Type III pantothenate kinase from Gammaproteobacteria phosphorylates pantothenate, the opening step in making coenzyme A. The site studied here combined a largely acidic helical face with neighbouring loops that carried a tryptophan and exposed backbone groups.

The target sequence, possibly one domain of the enzyme: MSELYIDRGNTALKWQLVERGRLLNQGVFSNEITLREGFSTLKESRLANIYVSSVAAEAFCRDLQVWAKERLYPAPTFVESTRKACGVVNAYQDAAQLGVDRWLAMIAAHHKYTGMLCVVDTGTALTMDFLLESGQHLGGFIVPGAELMRKSLLSNTHKINIGDTPNSSQLGTNTSEAVTYGVEQMLVLFVREKVVDVGERHQQPITTILTGGHATVLAEGLWQDVRLEKDLVLQGLQLVTKSYQ

The starting design, a 64-residue minibinder: DEKAVKFAEGIKAWIEKAMREGASRRILQSALFYAERFARRAKNPEARRLFQYMARRLRERLRQ

Predicted complex (target, then binder):
């Protein structure tokens, strides 16, 4: 019997249908459409479990519970950030305050890679989290993502296509370019400098694990070991919930 | 101490890999900037020499 894994972020929901470790189906949809519309390609009549990572408000949690009940699915299990799981130790004084997406991404990264890590998620926000080889979380940063920063400055923006952007040091000669190049350079420089600074402080090279929609662009500005990962939160969700089954 | 030398060796390994794999001029210039910074800040003499060596290798490569 299949299990449904849900990553509900700030702007979109991603899901994976898995049976015995094999991906059967997946999808992504905007948070602006209904769960019925968004799950239209999910045809499975029975589910063993529904496991959820959500940064969303309580209303989404209630809507998902109603949706599952209407489909005769089991009640969703909402995963939370904890003090320790899967070899990772949470740095937050109040472990539950760490965003569950950041928590699960670190768990997935620690599982897949050795050495000291920096996990960068280029979603609606850009998040960075540092992790020792032992699994000890050191903390990190949250800043607005590229699109969110652009929107804060421009009401009707023309985005420059990522593939069309020239060298990252180029100066903008109109307002749209000045904003876009500035935002992109700021994010690249911030990530690069913090990875170097933390690595120097700990006297360890850092492998940077990048995920999210801007990961490829960001990777072009980094020089240390960089690994691109897809769906890191969903991977972490599968790892944490193994002990639930 | 031994940790400082291991850090320098790790950075050296990454720079050498980047040069072998044909990293862009921009990436190599960034590596040079940081190799020079590490050399200035290193307290351990062996680590400092490794960073200085890597900075020299990067300068030679960037001349091409």
């Amino acid at each position: 019997m299949s299990e449904l894994y849900i990553d509900r972020g700030n702007t979109a929901l991603k899901w994976q249908l898995v049976e015995r470790g094999r991906l059967l189906n997946q999808g992504v949809f905007s948070n602006e459409i209904t769960l019925r519309e968004g799950f239209s390609t999910l045809k499975e009549s029975r589910l063993a479990n529904i496991y959820v990572s959500s940064v969303a408000a309580e209303a989404f949690c209630r809507d998902l519970q109603v949706w599952a009940k209407e489909r005769l699915y089991p009640a969703p299990t909402f995963v939370e950030s904890t003090r320790k799981a899967c070899g990772v130790v949470n740095a937050y004084q109040d472990a539950a305050q760490l965003g569950v997406d950041r928590w699960l991404a670190m768990i997935a990264a620690h599982h897949k890679y050795t050495g000291m890590l920096c996990v960068v998620d280029t979603g609606t926000a850009l998040t960075m989290d540092f992790l020792l080889e032992s699994g000890q979380h050191l903390g990190g940063f949250i800043v607005p993502g590229a699109e969110l920063m652009r929107k804060s400055l421009l009401s009707n923006t023309h985005k420059i296509n990522i593939g069309d952007t020239p060298n990252s040091s180029q100066l903008g000669t109109n307002t749209s370019e000045a904003v876009t190049y500035g935002v992109e350079q700021m994010l690249v420089l911030f990530v690069r400098e913090k990875v170097v600074d933390v690595g120097e402080r700990h006297q360890q090279p850092i492998t940077t694990i990048l995920t999210g929609g801007h990961a490829t662009v960001l990777a072009e500005g980094l020089w240390q070991d960089v690994r691109l990962e897809k769906d890191l939160v969903l991977q972490g969700l599968q790892l944490v919930t193994k002990s639930y089954q | 101490d031994e940790k400082a030398v291991k850090f320098a060796e790790g950075i050296k390994a990454w720079i050498e890999k980047a040069m072998r794999e044909g990293a862009s001029r921009r990436i190599l210039q960034s590596a040079l900037f940081y190799a020079e910074r590490f050399a200035r800040r290193a307290k351990n003499p062996e680590a400092r020499r490794l960073f200085q060596y890597m900075a020299r290798r990067l300068r030679e490569r960037l001349r091409q």

Every structure, and every judgement of whether a change helped or hurt binding, came from computation and not from measurement. Each mutant was made from the incumbent, the best design up to that point, and compared with it.

At the start, the binder's first helix laid F7 against the target's G199, E200 and Q203 to P205, and W14 against D225. On its second helix, I27, A31 and Y34 met the target's W223, while R37 and R41 faced the acidic helix.

Per the model, A4Y+W14K probably impaired recognition of the target. On the binder's first helix, A4 had only grazed the target's Q203, while W14 had offered a broad ring to D225. The mutant could not be placed with confidence, so neither change could be singled out.

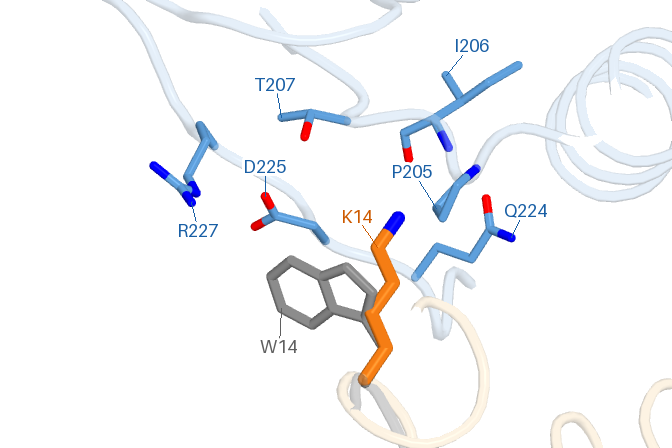
W14K, laid onto the earlier design's pose near the target's P205, Q224 and D225, with the old side chain gray, the new one orange and target residues blue. The close-ups each come from a single predicted structure, whose polar contacts are dashed; a bond that most other predictions lack is treated as absent in the text.

For the A31F mutant, the interface was predicted to bind worse. The binder's A31 had set its methyl group against the target's W223, and with phenylalanine there no reliable pose emerged. The likely inference was that a ring needed more room than this spot offered.

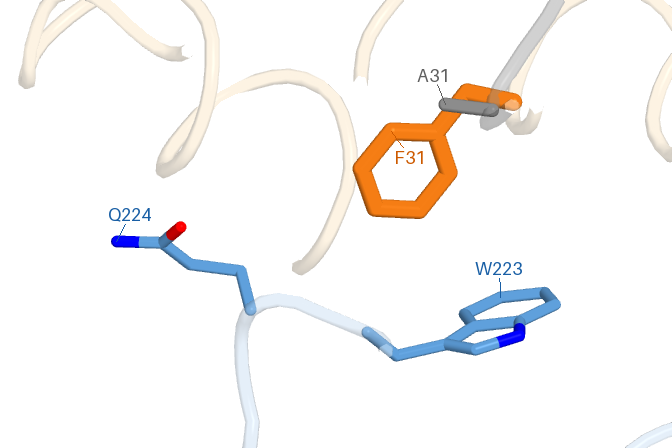
A31F beside the target's W223 and Q224.

A4V+I15M brought a large computed loss in affinity. The binder's A4 and I15 had merely brushed the target's Q203 and W223, respectively. Such faint contacts did not explain why two mild changes left the pose uncertain.

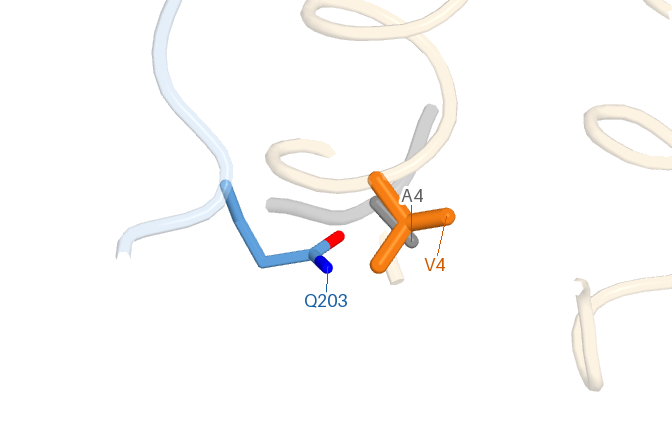
A4V beside the target's Q203.

G10Y+Y34E, placed in the incumbent, seemed unfavorable to predicted binding and gave no dependable pose. The binder's Y34 had lain across the target's R192, V196 and W223 and hydrogen-bonded to E193. Glutamate would exchange that ring for a negative charge near an acid, though adding bulk at G10, close to the target's P205, might also have hurt.

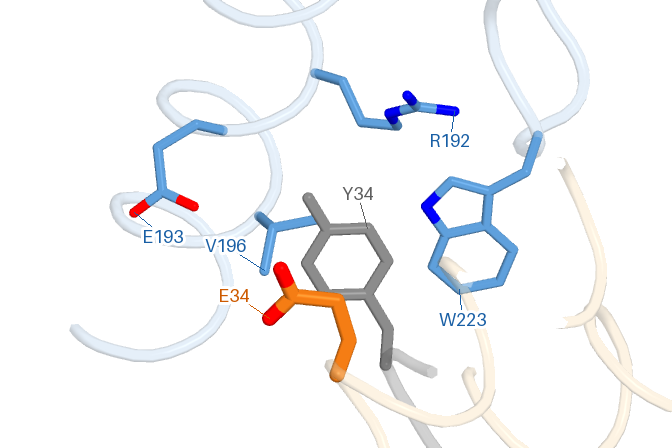
Y34E among the target's R192, E193, V196 and W223.

The binder with R37M was expected to fall far short of the incumbent. R37, on the second helix, had formed salt bridges with the target's E193 and E200. Methionine kept much of the length but none of the charge, and the loss of a credible pose suggested that this pairing anchored the helix.

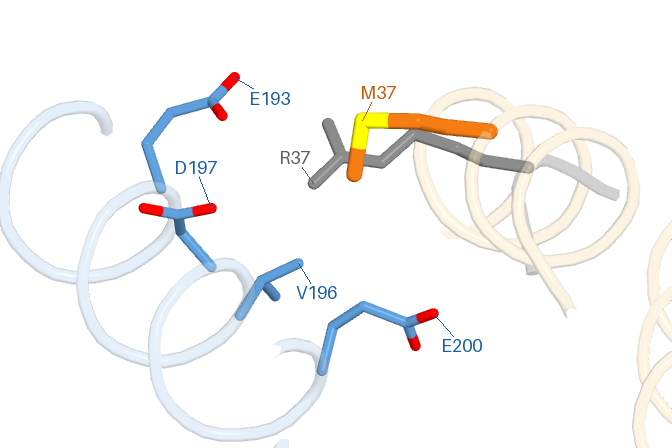
R37M facing the target's E193, D197 and E200.

According to the model, I27T+R41Y severely impaired recognition, leaving the placement unresolved. The binder's I27 had rested on the target's W223, and R41 had paired with E200. One change reduced nonpolar surface and the other removed a charge, but their costs could not be separated.

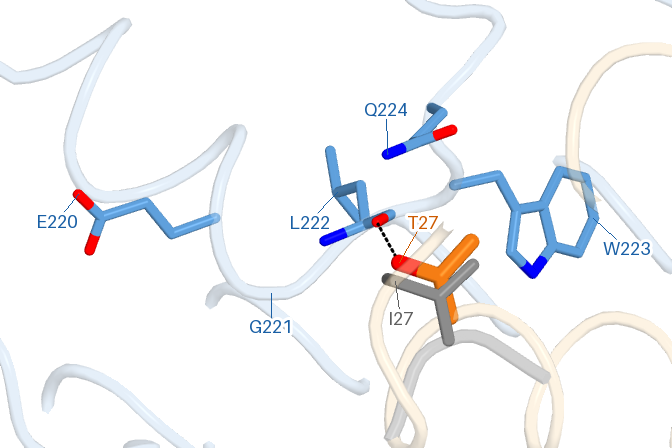
I27T near the target's loop residues L222, W223 and Q224.

With F7K+S30E, the interface was computed to bind far worse, and no trustworthy pose was found. Lysine replaced the binder ring that had covered the target from G199 to P205. Glutamate replaced a serine lying only loosely against the target's R192 and W223. The lost ring was a plausible cause, though not an isolated one.

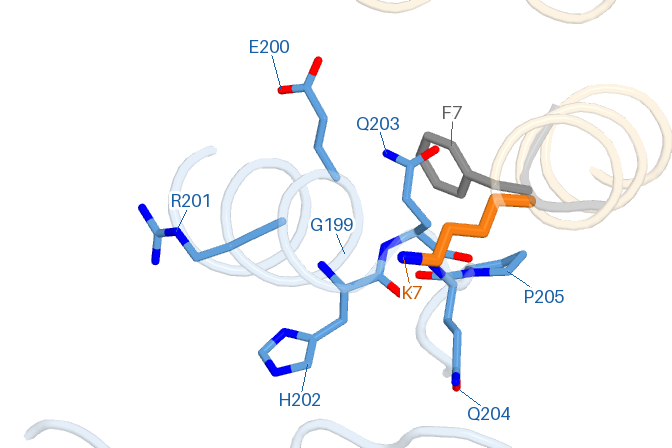
F7K, laid onto the earlier design's pose, by the target's G199, E200, Q203 and P205.

W14R+F38N gave a predicted loss in affinity. The binder's R14 still met the target's D225, and also reached P205 and the I206 backbone. N38 hydrogen-bonded to the target's E200 but gave up the nonpolar contact F38 had made with V196, while the binder's Y34 lost its hold on R192 and E193. New polar contacts, including a salt bridge from the binder's R37 to D197, apparently did not cover these losses.

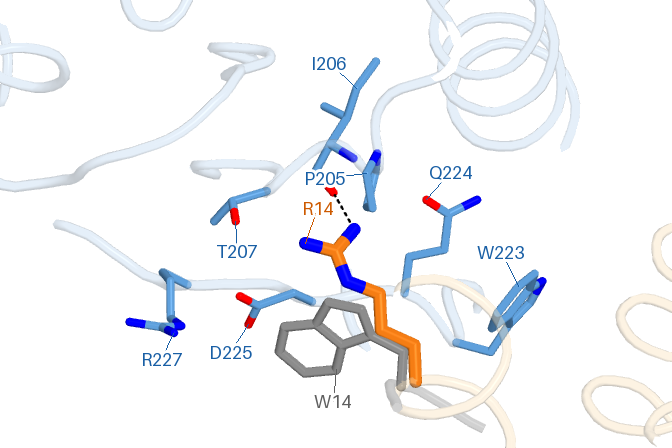
W14R near the target's P205, I206 and D225.

In the model, S30Q+F38Y proved strongly favorable to binding, and this mutant became the incumbent. The binder's Q30 spanned a gap that serine had left, lying against the target's R192 and W223 and hydrogen-bonding to R192 and the W223 backbone. Y38 kept the ring's contacts with V196 and E200 and extended to W223. Meanwhile the binder's R37 traded E200 for D197, and K3 reached the H202 backbone. Both changes on the second helix seemed to improve the fit, but neither was tested alone.

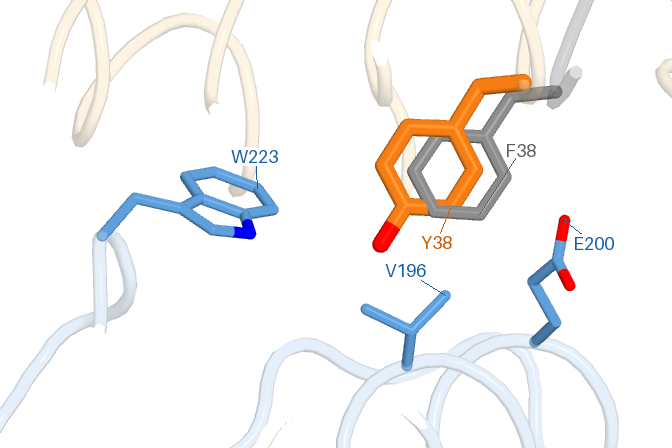
F38Y against the target's V196, E200 and W223.

The binder with F7L+I27M was predicted to underperform the new incumbent badly, with no convincing pose. Both changes were nonpolar, so greasiness alone apparently did not suffice. The flat face of the binder's F7 near the target's P205, the branched shape of I27 at W223, or both may have mattered.

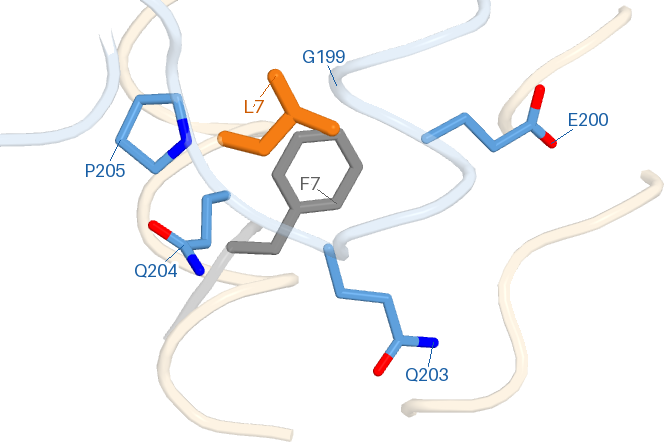
F7L beside the target's G199, E200 and Q203 to P205.

Per the model, W14R alone probably enhanced recognition, and it was carried forward. In the incumbent, the binder's W14 had lain along the target's W223 to D225 and hydrogen-bonded to the W223 backbone. Arginine retained D225, added P205, and hydrogen-bonded to T207 and the I206 backbone, as suits a long side chain tipped with donors. This cast suspicion on F38N in the earlier pair, although the background had since changed.

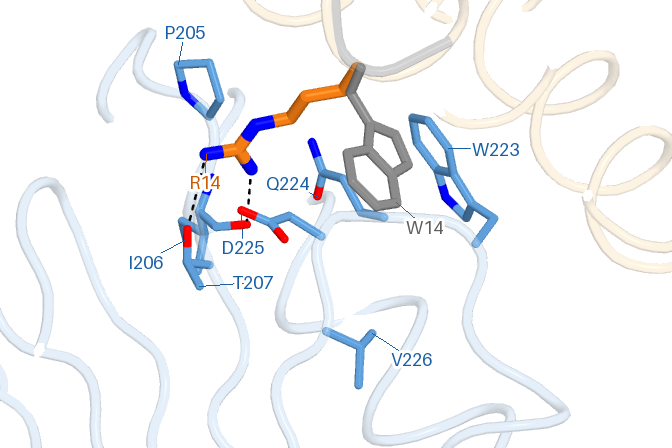
W14R among the target's P205, I206, T207 and D225.

For I27M+R37E, the modelled interface bound far worse. The binder's E37 put a negative charge beside the target's E193, where arginine had made a salt bridge. M27 moved from the target's L222 and W223 to Q224, and the binder's Q30 slipped from its seat against R192 and W223. Repulsion and disturbed packing could both have contributed.

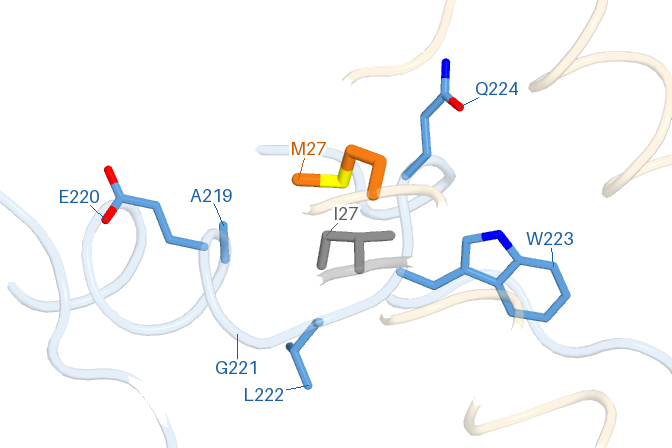
I27M near the target's L222, W223 and Q224.

V5I produced essentially no change in computed affinity and was not kept. At this position on the binder's first helix, neither side chain made lasting contact with the target, so the extra carbon presumably had nothing to engage.

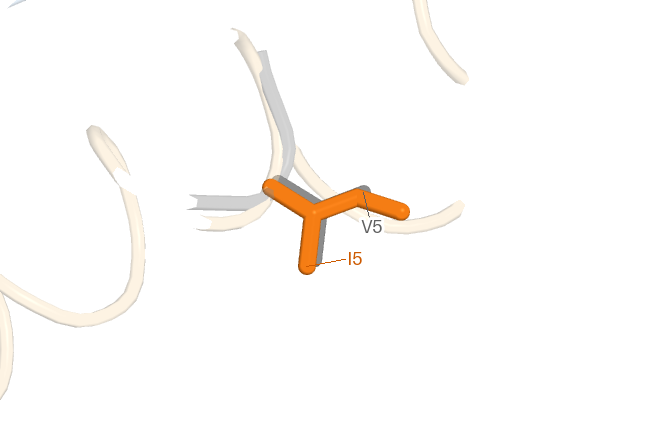
V5I, with no target residue close enough to be drawn.

F7T appeared highly unfavorable to predicted binding, and the pose became uncertain. This change isolated the binder's F7. A small polar side chain could hardly cover the target's G199, E200 and Q203 to P205 as the ring had, a reading consistent with the mutants that carried lysine or leucine there.

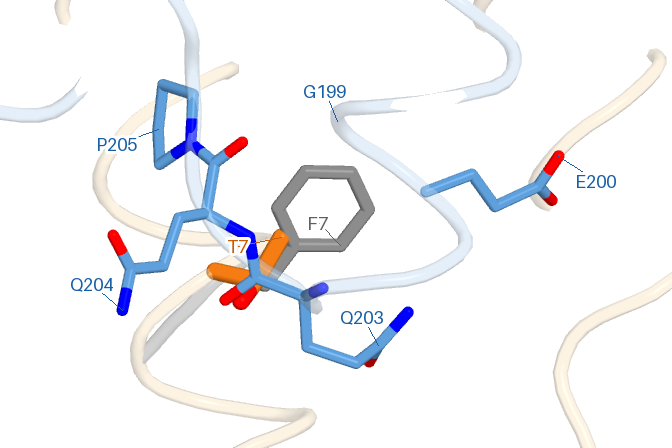
F7T, laid onto the earlier design's pose, by the target's G199, E200 and Q203 to P205.

The binder with K12Q roughly matched the incumbent in predicted binding and was set aside. Neither residue on the first helix steadily touched the target. A hydrogen bond from the binder's R26 to the target's E220 backbone disappeared at no evident cost.

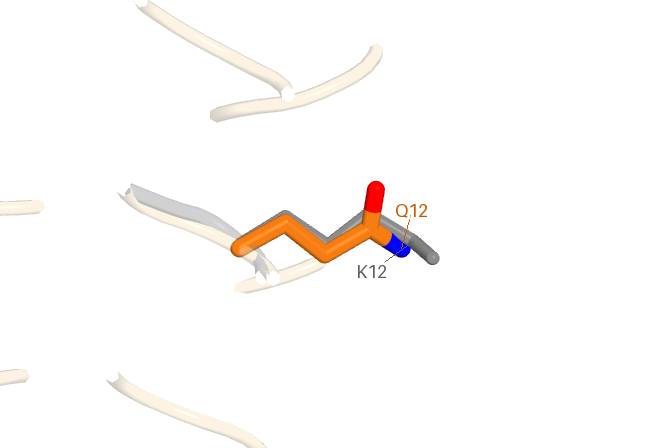
K12Q, with no target residue near enough to be shown.

By the model's account, A18L+R41H probably enhanced recognition, making this mutant the incumbent. The binder's L18 reached the target's W223, which alanine had not, and I11 and R14 shifted from P205 toward that tryptophan. H41 replaced the salt bridge to the target's E200 with a hydrogen bond and close contact. Fuller enclosure of W223 offered an explanation, though the gain belonged to the pair.

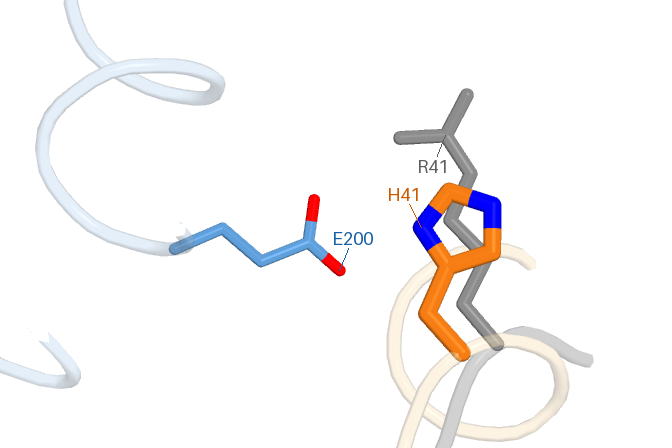
R41H beside the target's E200.

With I11V+R37K, the interface was expected to bind worse. The binder's V11, though smaller, still touched the target's W223. K37 paired with the target's D197, whereas arginine had bridged E193 and E200. Positive charge alone may not have replaced arginine's broad guanidinium group, but the shorter valine could have shared the blame.

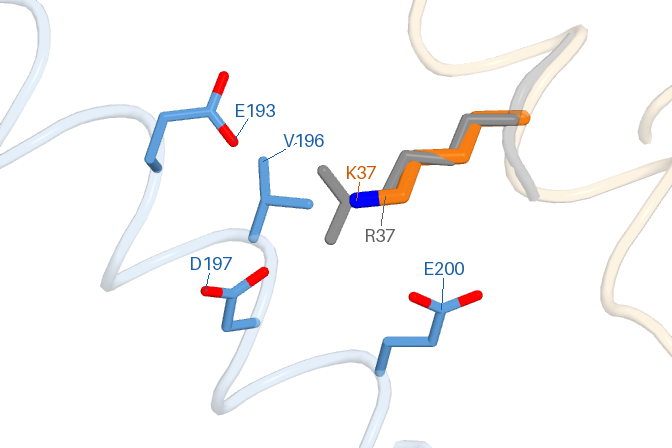
R37K facing the target's E193, D197 and E200.

A31M caused a large predicted loss in affinity, with no secure pose. Even a flexible side chain was not tolerated where the binder's A31 met the target's W223. Together with the phenylalanine result, this pointed to a shortage of space.

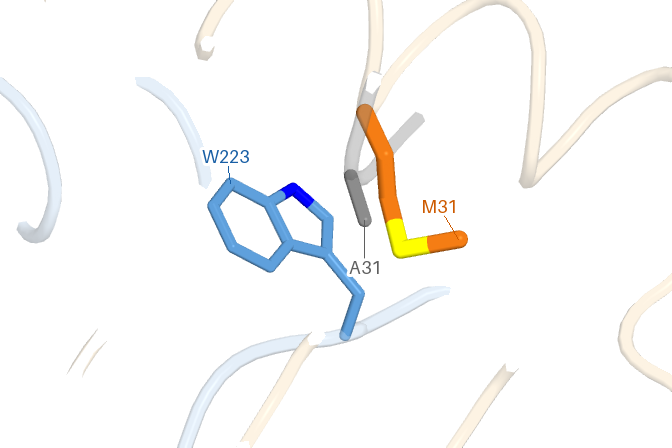
A31M beside the target's W223.

The best design overall carried W14R+A18L+S30Q+F38Y+R41H. Its modelled interface was confident, and it was predicted to bind far better than the start.

Its sequence: DEKAVKFAEGIKARIEKLMREGASRRILQQALFYAERYARHAKNPEARRLFQYMARRLRERLRQ

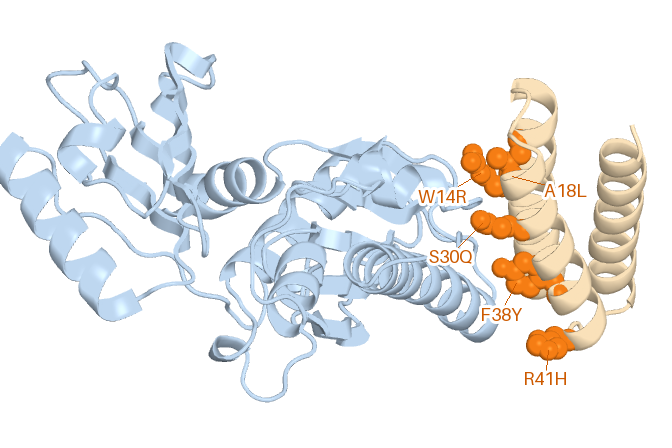
The whole final complex, with the target pale blue, the binder pale orange and side chains that differ from the start as orange spheres.

The predictions favored a binder that surrounded the target's W223, using nonpolar side chains at I11, L18 and I27, a small one at A31, and aromatic rings at Y34 and Y38 that also covered V196. They favored phenylalanine at binder position 7 against the target's G199 to P205, and long hydrogen-bonding side chains, R14 and Q30, reaching the loop backbone around W223. Along the acidic helix, they favored the binder's R37 between E193 and E200, while histidine could serve at position 41. Binder positions 5 and 12 were indifferent to the changes tried. The clearest things to avoid were bulk at position 31, loss of the ring at 7 and loss of the positive charge at 37; paired changes also cautioned against acids at 34 or 37 and against replacing I27 or the ring at 38.